# Editing a minibinder against a Cupriavidus recombinase

The target is a recombinase from Cupriavidus, possibly a single domain of it.

Target sequence: MPATHHPRATHNLAFYLSVIRLLIDGVRAGLTHAKLATLLNSSQLPSPSGSSWTSTSVKLALHKCKHPDERPSKIYQAICRLVFVGMLSREDGQVLTTRKGFGDIL

Starting binder, 79 residues: MKKLTEEEAYKLFEKFVERMKKHDPGFEKKEPEVRKLFRKLLEKNPNLTAFEVKDLFFEDFIEVFGYKGLKSLFDLLNQ

The two are predicted to dock like this:
Amino acid sequence: MPATHHPRATHNLAFYLSVIRLLIDGVRAGLTHAKLATLLNSSQLPSPSGSSWTSTSVKLALHKCKHPDERPSKIYQAICRLVFVGMLSREDGQVLTTRKGFGDIL
Amino acid sequence: MKKLTEEEAYKLFEKFVERMKKHDPGFEKKEPEVRKLFRKLLEKNPNLTAFEVKDLFFEDFIEVFGYKGLKSLFDLLNQ
Repeated sequence: MPATHHPRATHNLAFYLSVIRLLIDGVRAGLTHAKLATLLNSSQLPSPSGSSWTSTSVKLALHKCKHPDERPSKIYQAICRLVFVGMLSREDGQVLTTRKGFGDIL
Repeated sequence: MKKLTEEEAYKLFEKFVERMKKHDPGFEKKEPEVRKLFRKLLEKNPNLTAFEVKDLFFEDFIEVFGYKGLKSLFDLLNQ
């Protein structure tokens, strides 16, 4: 790990924050996956792979946030990092990542 | 952004350790390694802001402990 923060590293975290905030806002507003894809694309925020968002890729991204496995998505990892460093609140991160049964919400 | 003294950086770290020990009973076995990791981080990177300390520690912690470490950190943050 380099000793100093690189401008590119900071830029990548800002990109993920922008995507994650729109995903959170869209989920809270009850947007369909298609509308959320349109919102992300119209905001000029491509997927991490560089492609435009589709209803399917939004659905997959949200699913991967709720069901991380041994190879977690970049968006899931970014949520964890953003919450850890204080750029995203725990409550906001939980909008996308809570997969526990509904009895664990309390 | 204010640079932390070594004492201030360790205050943040001790809070993290306290919370992890409470959250993850298995953390006690890993604590010496985690403390060594943090000490090396501060030795290599003097005068970091709080954001930089957390960001670099996150990177180093995940590099050493992998997904299991990521999950443990995230579960802690979601308590």

Every structure and outcome here is a computational prediction, not a lab measurement.

## 1. D55W and L56W

Introducing D55W and L56W into the starting binder lowers its predicted affinity. Both sit in helix 3, where D55 makes a salt bridge and a backbone hydrogen bond with target R81, while L56 has no stable partner. The variant has no reliable pose, plausibly because tryptophan adds bulk and cannot pair with arginine's charge.

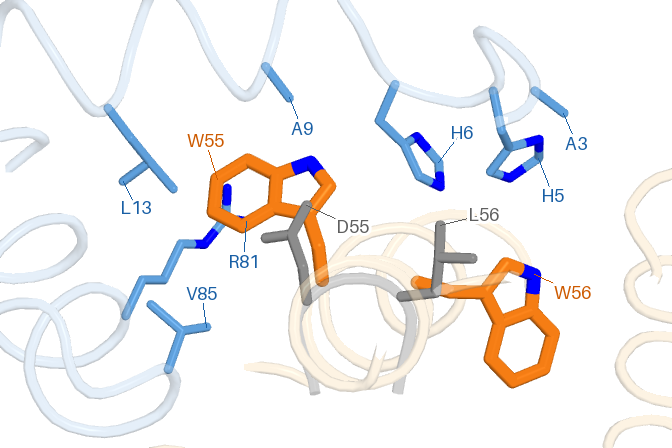
D55W and L56W near target A9, L13 and R81, with old side chains gray, new ones orange and target residues blue. Throughout, dashed lines are the polar contacts of just the one model drawn; the text goes by what most predictions agree on, which may be fewer bonds.

## 2. E52N and K54I

The predicted effect of E52N and K54I on binding, judged against the current lead (still the starting binder), is a reduction. In helix 3, E52 has no consistent contact, but K54 lies against target F84 and V85. The variant cannot be placed confidently. Branched isoleucine may be a poor substitute for lysine's long, flexible chain.

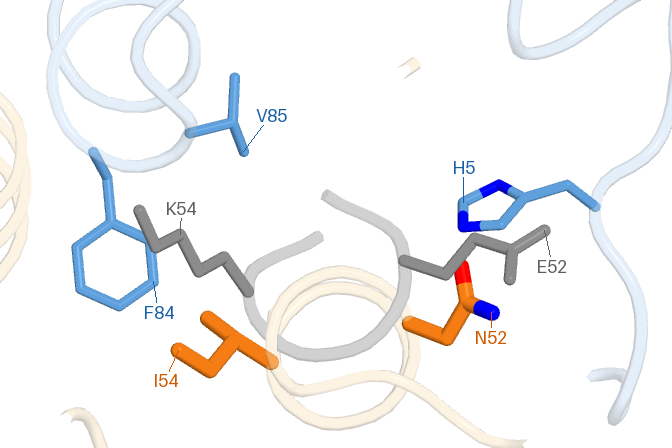
K54I and E52N, overlaid on the lead's pose, near target H5, F84 and V85.

## 3. F58Y and L70I

When F58Y and L70I are introduced into the current lead, predicted binding declines. F58, in helix 3, nestles against target C80, R81 and F84, while L70, in helix 4, touches target P72, Y76, Q77 and C80. No dependable pose emerges. Burying tyrosine's hydroxyl could be costly, but the edits aren't tested separately.

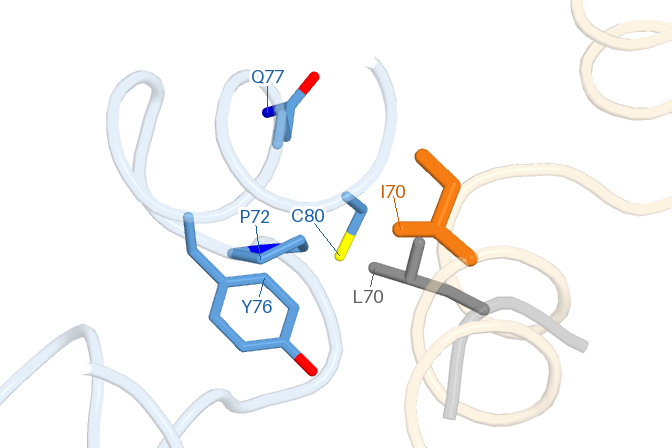
L70I near target P72, Y76, Q77 and C80.

## 4. K54Q and L77M

K54Q with L77M makes for a worse predicted binder. L77, in helix 4, contacts target V83 and F84 and shares a backbone hydrogen bond with target R90. Methionine is floppier than leucine, and glutamine shortens and neutralizes K54 beside target F84 and V85. With the pose uncertain, either could be responsible.

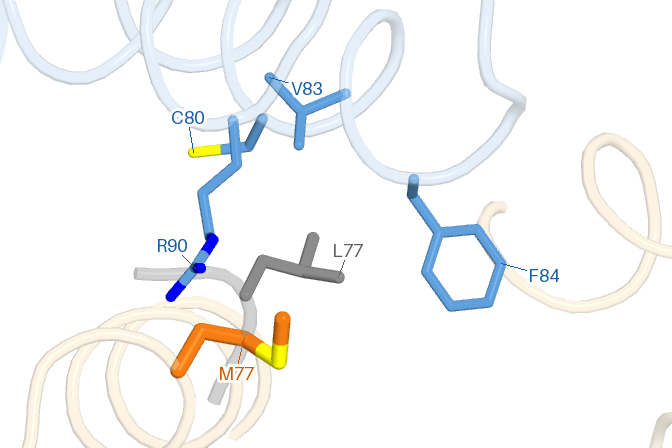
L77M, overlaid on the lead's pose, near target V83, F84 and R90.

## 5. K54I, F57L and Y67M

The K54I, F57L and Y67M variant is predicted to bind worse than the current lead. Besides changing K54, it removes the ring of F57 (helix 3) from target F84 and that of Y67 (helix 4) from the target's D69, E70 and P72 loop. Losing those broad surfaces may matter, though there is no trustworthy pose to inspect.

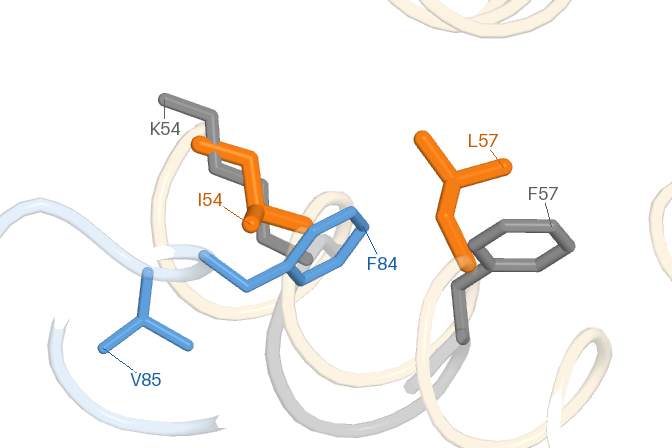
K54I and F57L, overlaid on the lead's pose, near target F84 and V85.

## 6. F51V and F74W

Under F51V and F74W, predicted affinity goes up sharply. In helix 4, F74 touches target Y76, C80 and T97, whereas W74 touches C80, V83 and T97. In helix 3, V51 keeps target V85 but lets go of M87. Binder L77 also loses its backbone hydrogen bond with target R90.

The larger indole may fill this mostly nonpolar patch better, though the valine could contribute too. Both edits carry forward into the new lead.

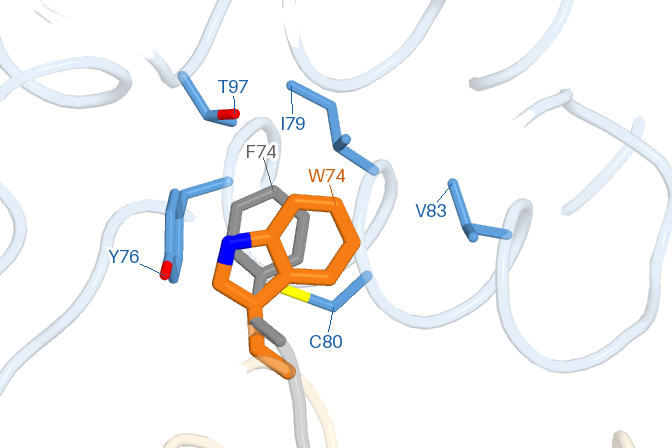
F74W near target Y76, C80, V83 and T97.

## 7. F57I and L77F

Introducing F57I and L77F lowers predicted affinity. I57 still touches target F84, as does F77, but the latter loses leucine's contact with target V83. Binder D55 drops its backbone hydrogen bond with target R81, although Y67 gains a hydrogen bond to target Q77 and W74 reaches target I79. A rigid ring at 77 may fit less snugly than leucine.

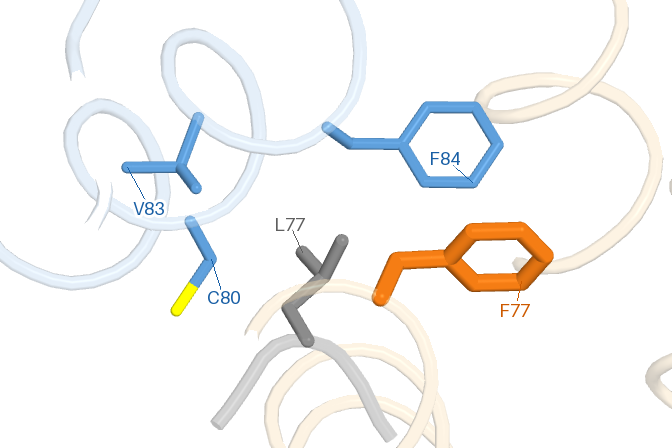
L77F near target C80, V83 and F84.

## 8. E52D and K54N

The predicted effect of E52D and K54N is a large reduction in binding. E52 only grazes target T10, while K54 covers target F84 and V85. Both replacements are shorter, and no convincing pose remains. Asparagine probably offers that hydrophobic pair too little nonpolar surface.

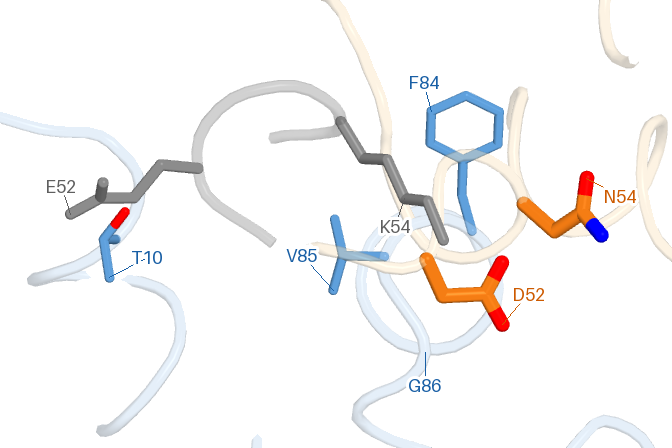
K54N and E52D, overlaid on the lead's pose, near target T10, F84 and V85.

## 9. G26D, K44E and L70I

When G26D, K44E and L70I enter the current lead, predicted binding improves. I70 keeps target Y76 and C80 and trades P72 for Q77. Binder Y67 moves from target D69 and E70 to R71 and Q77, and binder E59 now packs against target R81.

Positions 26 and 44, in helix 2, have no lasting target contact before or after, so any contribution may come through folding or overall charge. No single edit can be credited, and all three carry forward. Since L70I also appears in variant 3, F58Y looks the likelier problem there.

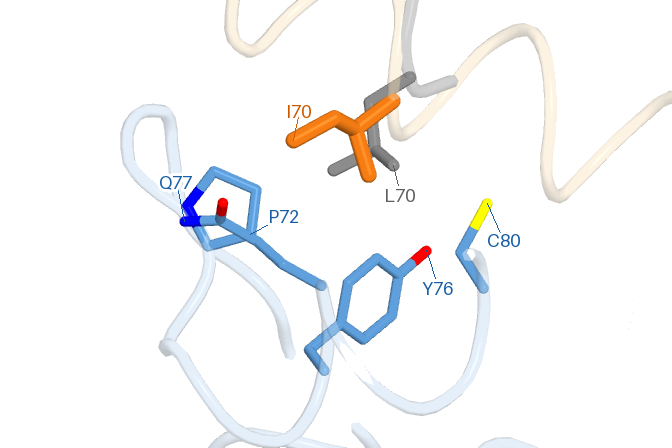
L70I beside target P72, Y76, Q77 and C80.

## 10. D55N and L56V

D55N with L56V makes for a much worse predicted binder, with no reliable pose. In the current lead, D55 touches target L13 as well as pairing with R81, and L56 just brushes target H5. Asparagine keeps aspartate's size without its charge, which points to the salt bridge, though valine's low helix propensity could also hurt.

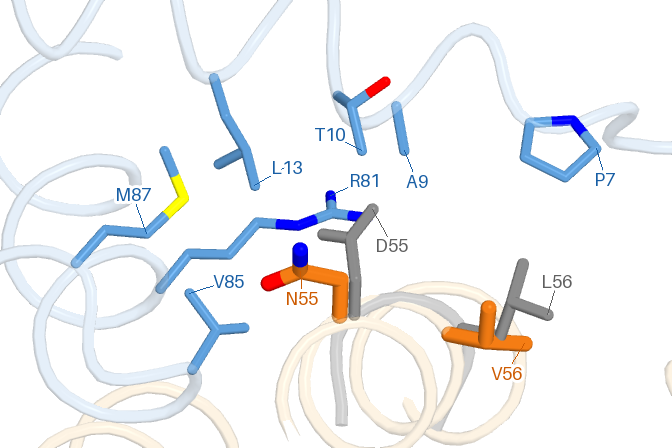
D55N and L56V, overlaid on the lead's pose, near target A9, L13 and R81.

## 11. F16M, F58Y and E59Q

The F16M, F58Y and E59Q variant is expected to bind far worse than the current lead. F16 reaches target F84 from helix 1, F58 lies against the same ring, and E59, in helix 3, forms a salt bridge with target R81. The pose becomes uncertain, perhaps because hydrophobic packing and charge pairing are disturbed together.

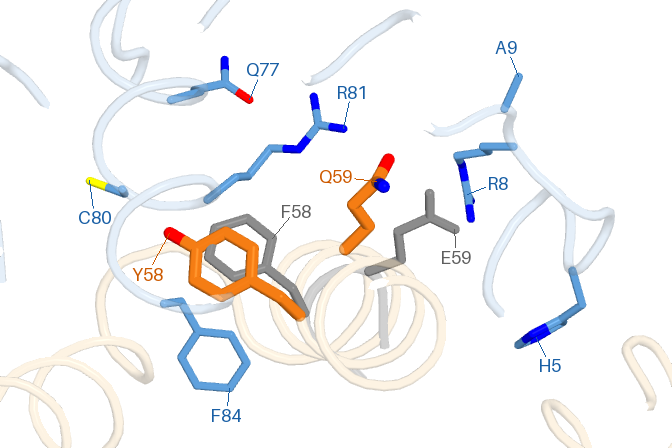
F58Y and E59Q near target C80, R81 and F84.

## 12. D55K and F58V

Under D55K and F58V, predicted affinity goes down steeply, and the binder cannot be placed with confidence. Lysine puts a positive charge where aspartate pairs with target R81, inviting repulsion. Valine is probably too small to cover target C80, R81 and F84 as phenylalanine does.

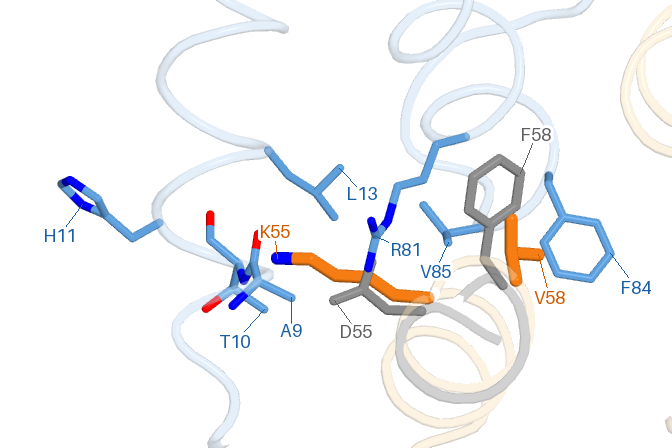
D55K and F58V, overlaid on the lead's pose, near target L13, R81 and F84.

## 13. V51F and K71F

Introducing V51F and K71F lowers predicted affinity. The restored F51 adds target L13 and M87 to its V85 contact. In helix 4, K71 touches target P72 and hydrogen bonds to the backbone of target D69, whereas F71 rests on target Y76 and cannot donate that bond.

The pose shifts, and binder Q79 loses its backbone hydrogen bond with target R90. The extra hydrophobic contact apparently doesn't make up for these changes.

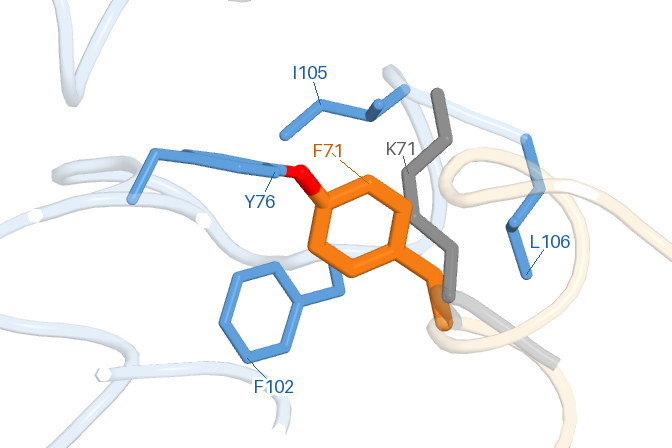
K71F near target Y76 and F102, with the old binder overlaid on the new pose.

## 14. E44K, D55L and F57N

The predicted effect of E44K, D55L and F57N is a severe drop in binding, with no dependable pose. Position 44 makes no regular target contact in the lead. Leucine at 55 cannot form the salt bridge with target R81, and asparagine at 57 offers target F84 a small polar group in place of a ring, so these two are the likelier causes.

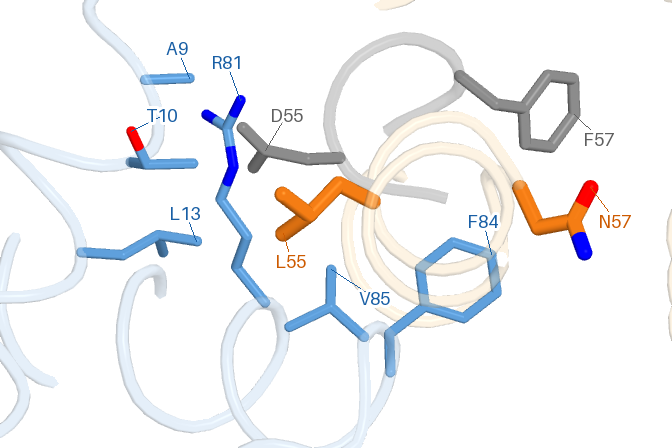
D55L and F57N, overlaid on the lead's pose, near target R81, F84 and V85.

## 15. K40F, I70S and N78D

When K40F, I70S and N78D are introduced, predicted binding declines sharply and the pose is unresolved. K40, in helix 2, has no settled target partner. Serine strips away the nonpolar bulk that I70 sets against target Y76, Q77 and C80. N78, in helix 4, hydrogen bonds to target Q94, and aspartate lacks its donor group. Either loss could matter.

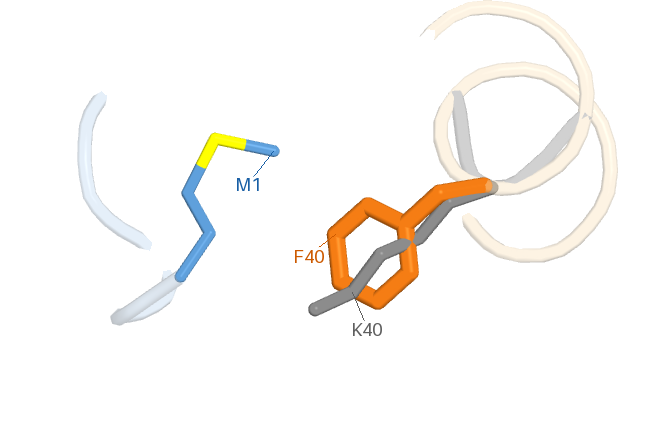
K40F, overlaid on the lead's pose, near target M1.

## 16. F16H and E59R

F16H with E59R makes for a far worse predicted binder, lacking a credible pose. Histidine brings a smaller, more polar ring to target F84. Arginine replaces the glutamate that pairs with target R81, likely turning attraction into repulsion.

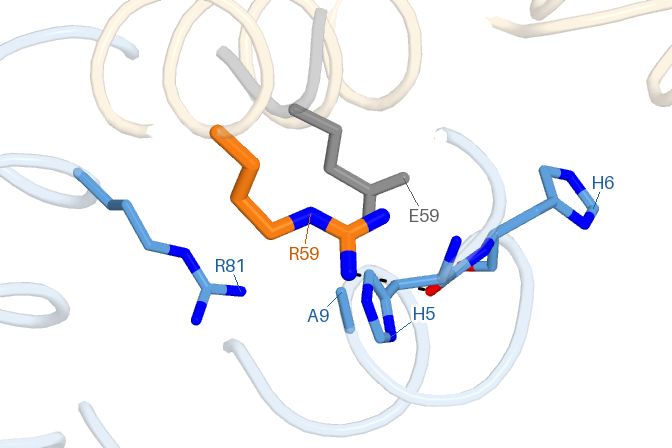
E59R near target H5, H6, A9 and R81.

## 17. F58E and Q79H

The F58E and Q79H variant is predicted to bind much worse than the current lead and has no clear pose. The binder's terminal Q79 interacts with target R90 through a backbone hydrogen bond, which may tolerate another side chain. F58E is more suspect: although target R81 is nearby, it puts a charge against hydrophobic target C80 and F84.

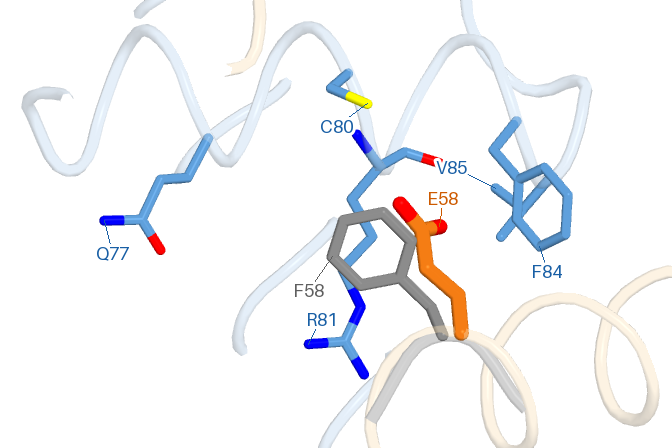
F58E, overlaid on the lead's pose, near target C80, R81 and F84.

## 18. Y67D and K71H

Under Y67D and K71H, predicted affinity goes up. D67 still touches target R71 and P72, but gives up tyrosine's hydrogen bond to R71 and its contact with Q77. H71 trades target P72 for P68 and Y76, and hydrogen bonds to the backbone of target E70 as well as D69. Binder I70 picks up target P72, and binder L56 reaches target H6.

Histidine may suit this loop because it combines a ring with hydrogen bonding, whereas phenylalanine offers only the ring. Aspartate may also complement target R71, though no salt bridge is modelled. The two edits carry forward together.

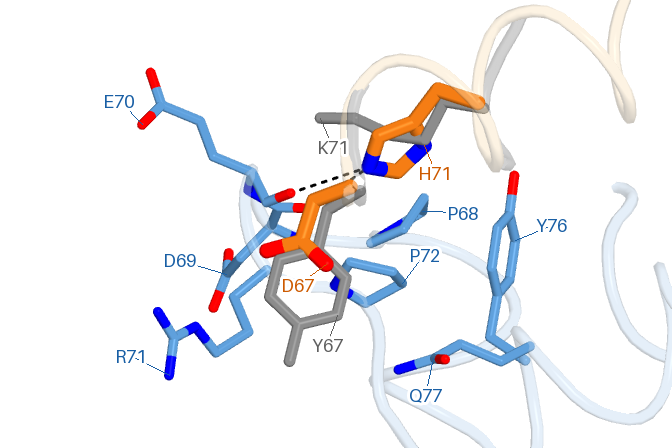
K71H and Y67D near target P68, D69, E70, R71, P72 and Y76.

## 19. E52Q, K54R and D55Q

Introducing E52Q, K54R and D55Q greatly lowers predicted affinity. R54 preserves the contacts with target F84 and V85, but Q52 loses glutamate's packing and hydrogen bond with target H6. Q55 touches only target V85, abandoning A9, L13 and the bonds to R81. Binder V51 also leaves target V85, and H71 loses its bond to target E70.

Binder L77 regains its backbone hydrogen bond with target R90, evidently without compensating. The lost salt bridge is a plausible cause, since every variant that replaces D55 fares worse.

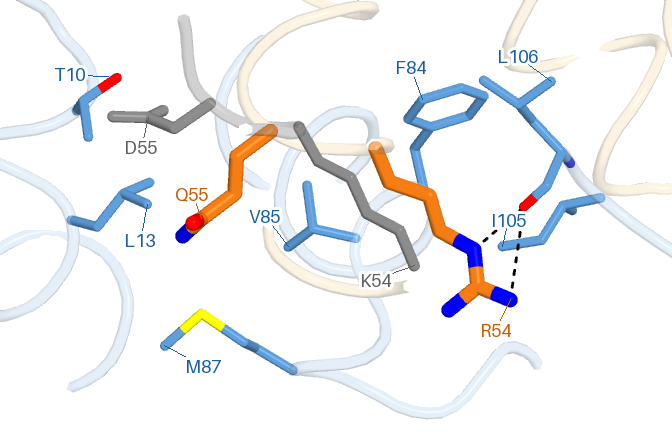
D55Q and K54R near target L13, F84, V85 and M87.

## The best design and what the target wants

Variant 18 is the best overall, with a confidently modelled interface and far better predicted binding than the start. It carries G26D, K44E, F51V, Y67D, L70I, K71H and F74W.

Final sequence: MKKLTEEEAYKLFEKFVERMKKHDPDFEKKEPEVRKLFRKLLEENPNLTAVEVKDLFFEDFIEVFGDKGIHSLWDLLNQ

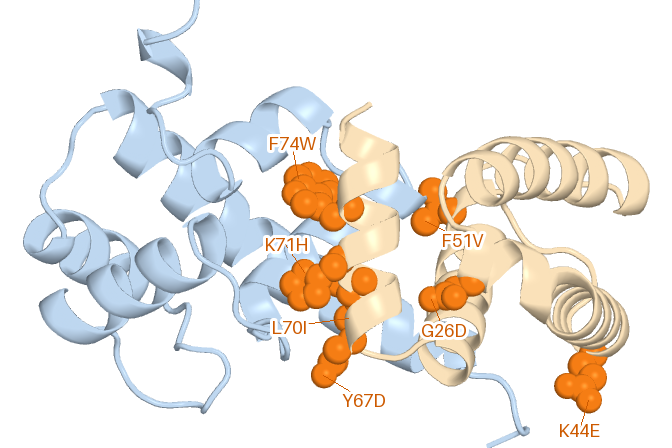
The final complex, with the target pale blue, the binder pale orange and side chains that differ from the start as orange spheres.

Because the edits come in groups, each position's preference is an inference. The predictions favor a hydrophobic face over target C80, V83, F84 and V85, built from binder F16, F57, F58, L73, W74 and L77, with V51 and the long chain of K54 alongside. They also favor two acids, binder D55 and E59, paired with target R81.

Toward the target's P68 to P72 loop and Y76, the favored combination is a small acid at binder 67, an aliphatic side chain at 70 and a hydrogen bonding ring at 71. At the edges, binder E52 bonds to target H6, N78 to target Q94, and Q79 to target R90.

The predictions argue against neutralizing or reversing the acids facing target R81, replacing binder K54, shrinking the hydrophobic side chains around target C80 and F84 or making them polar, and putting phenylalanine at binder 51 and 71 together.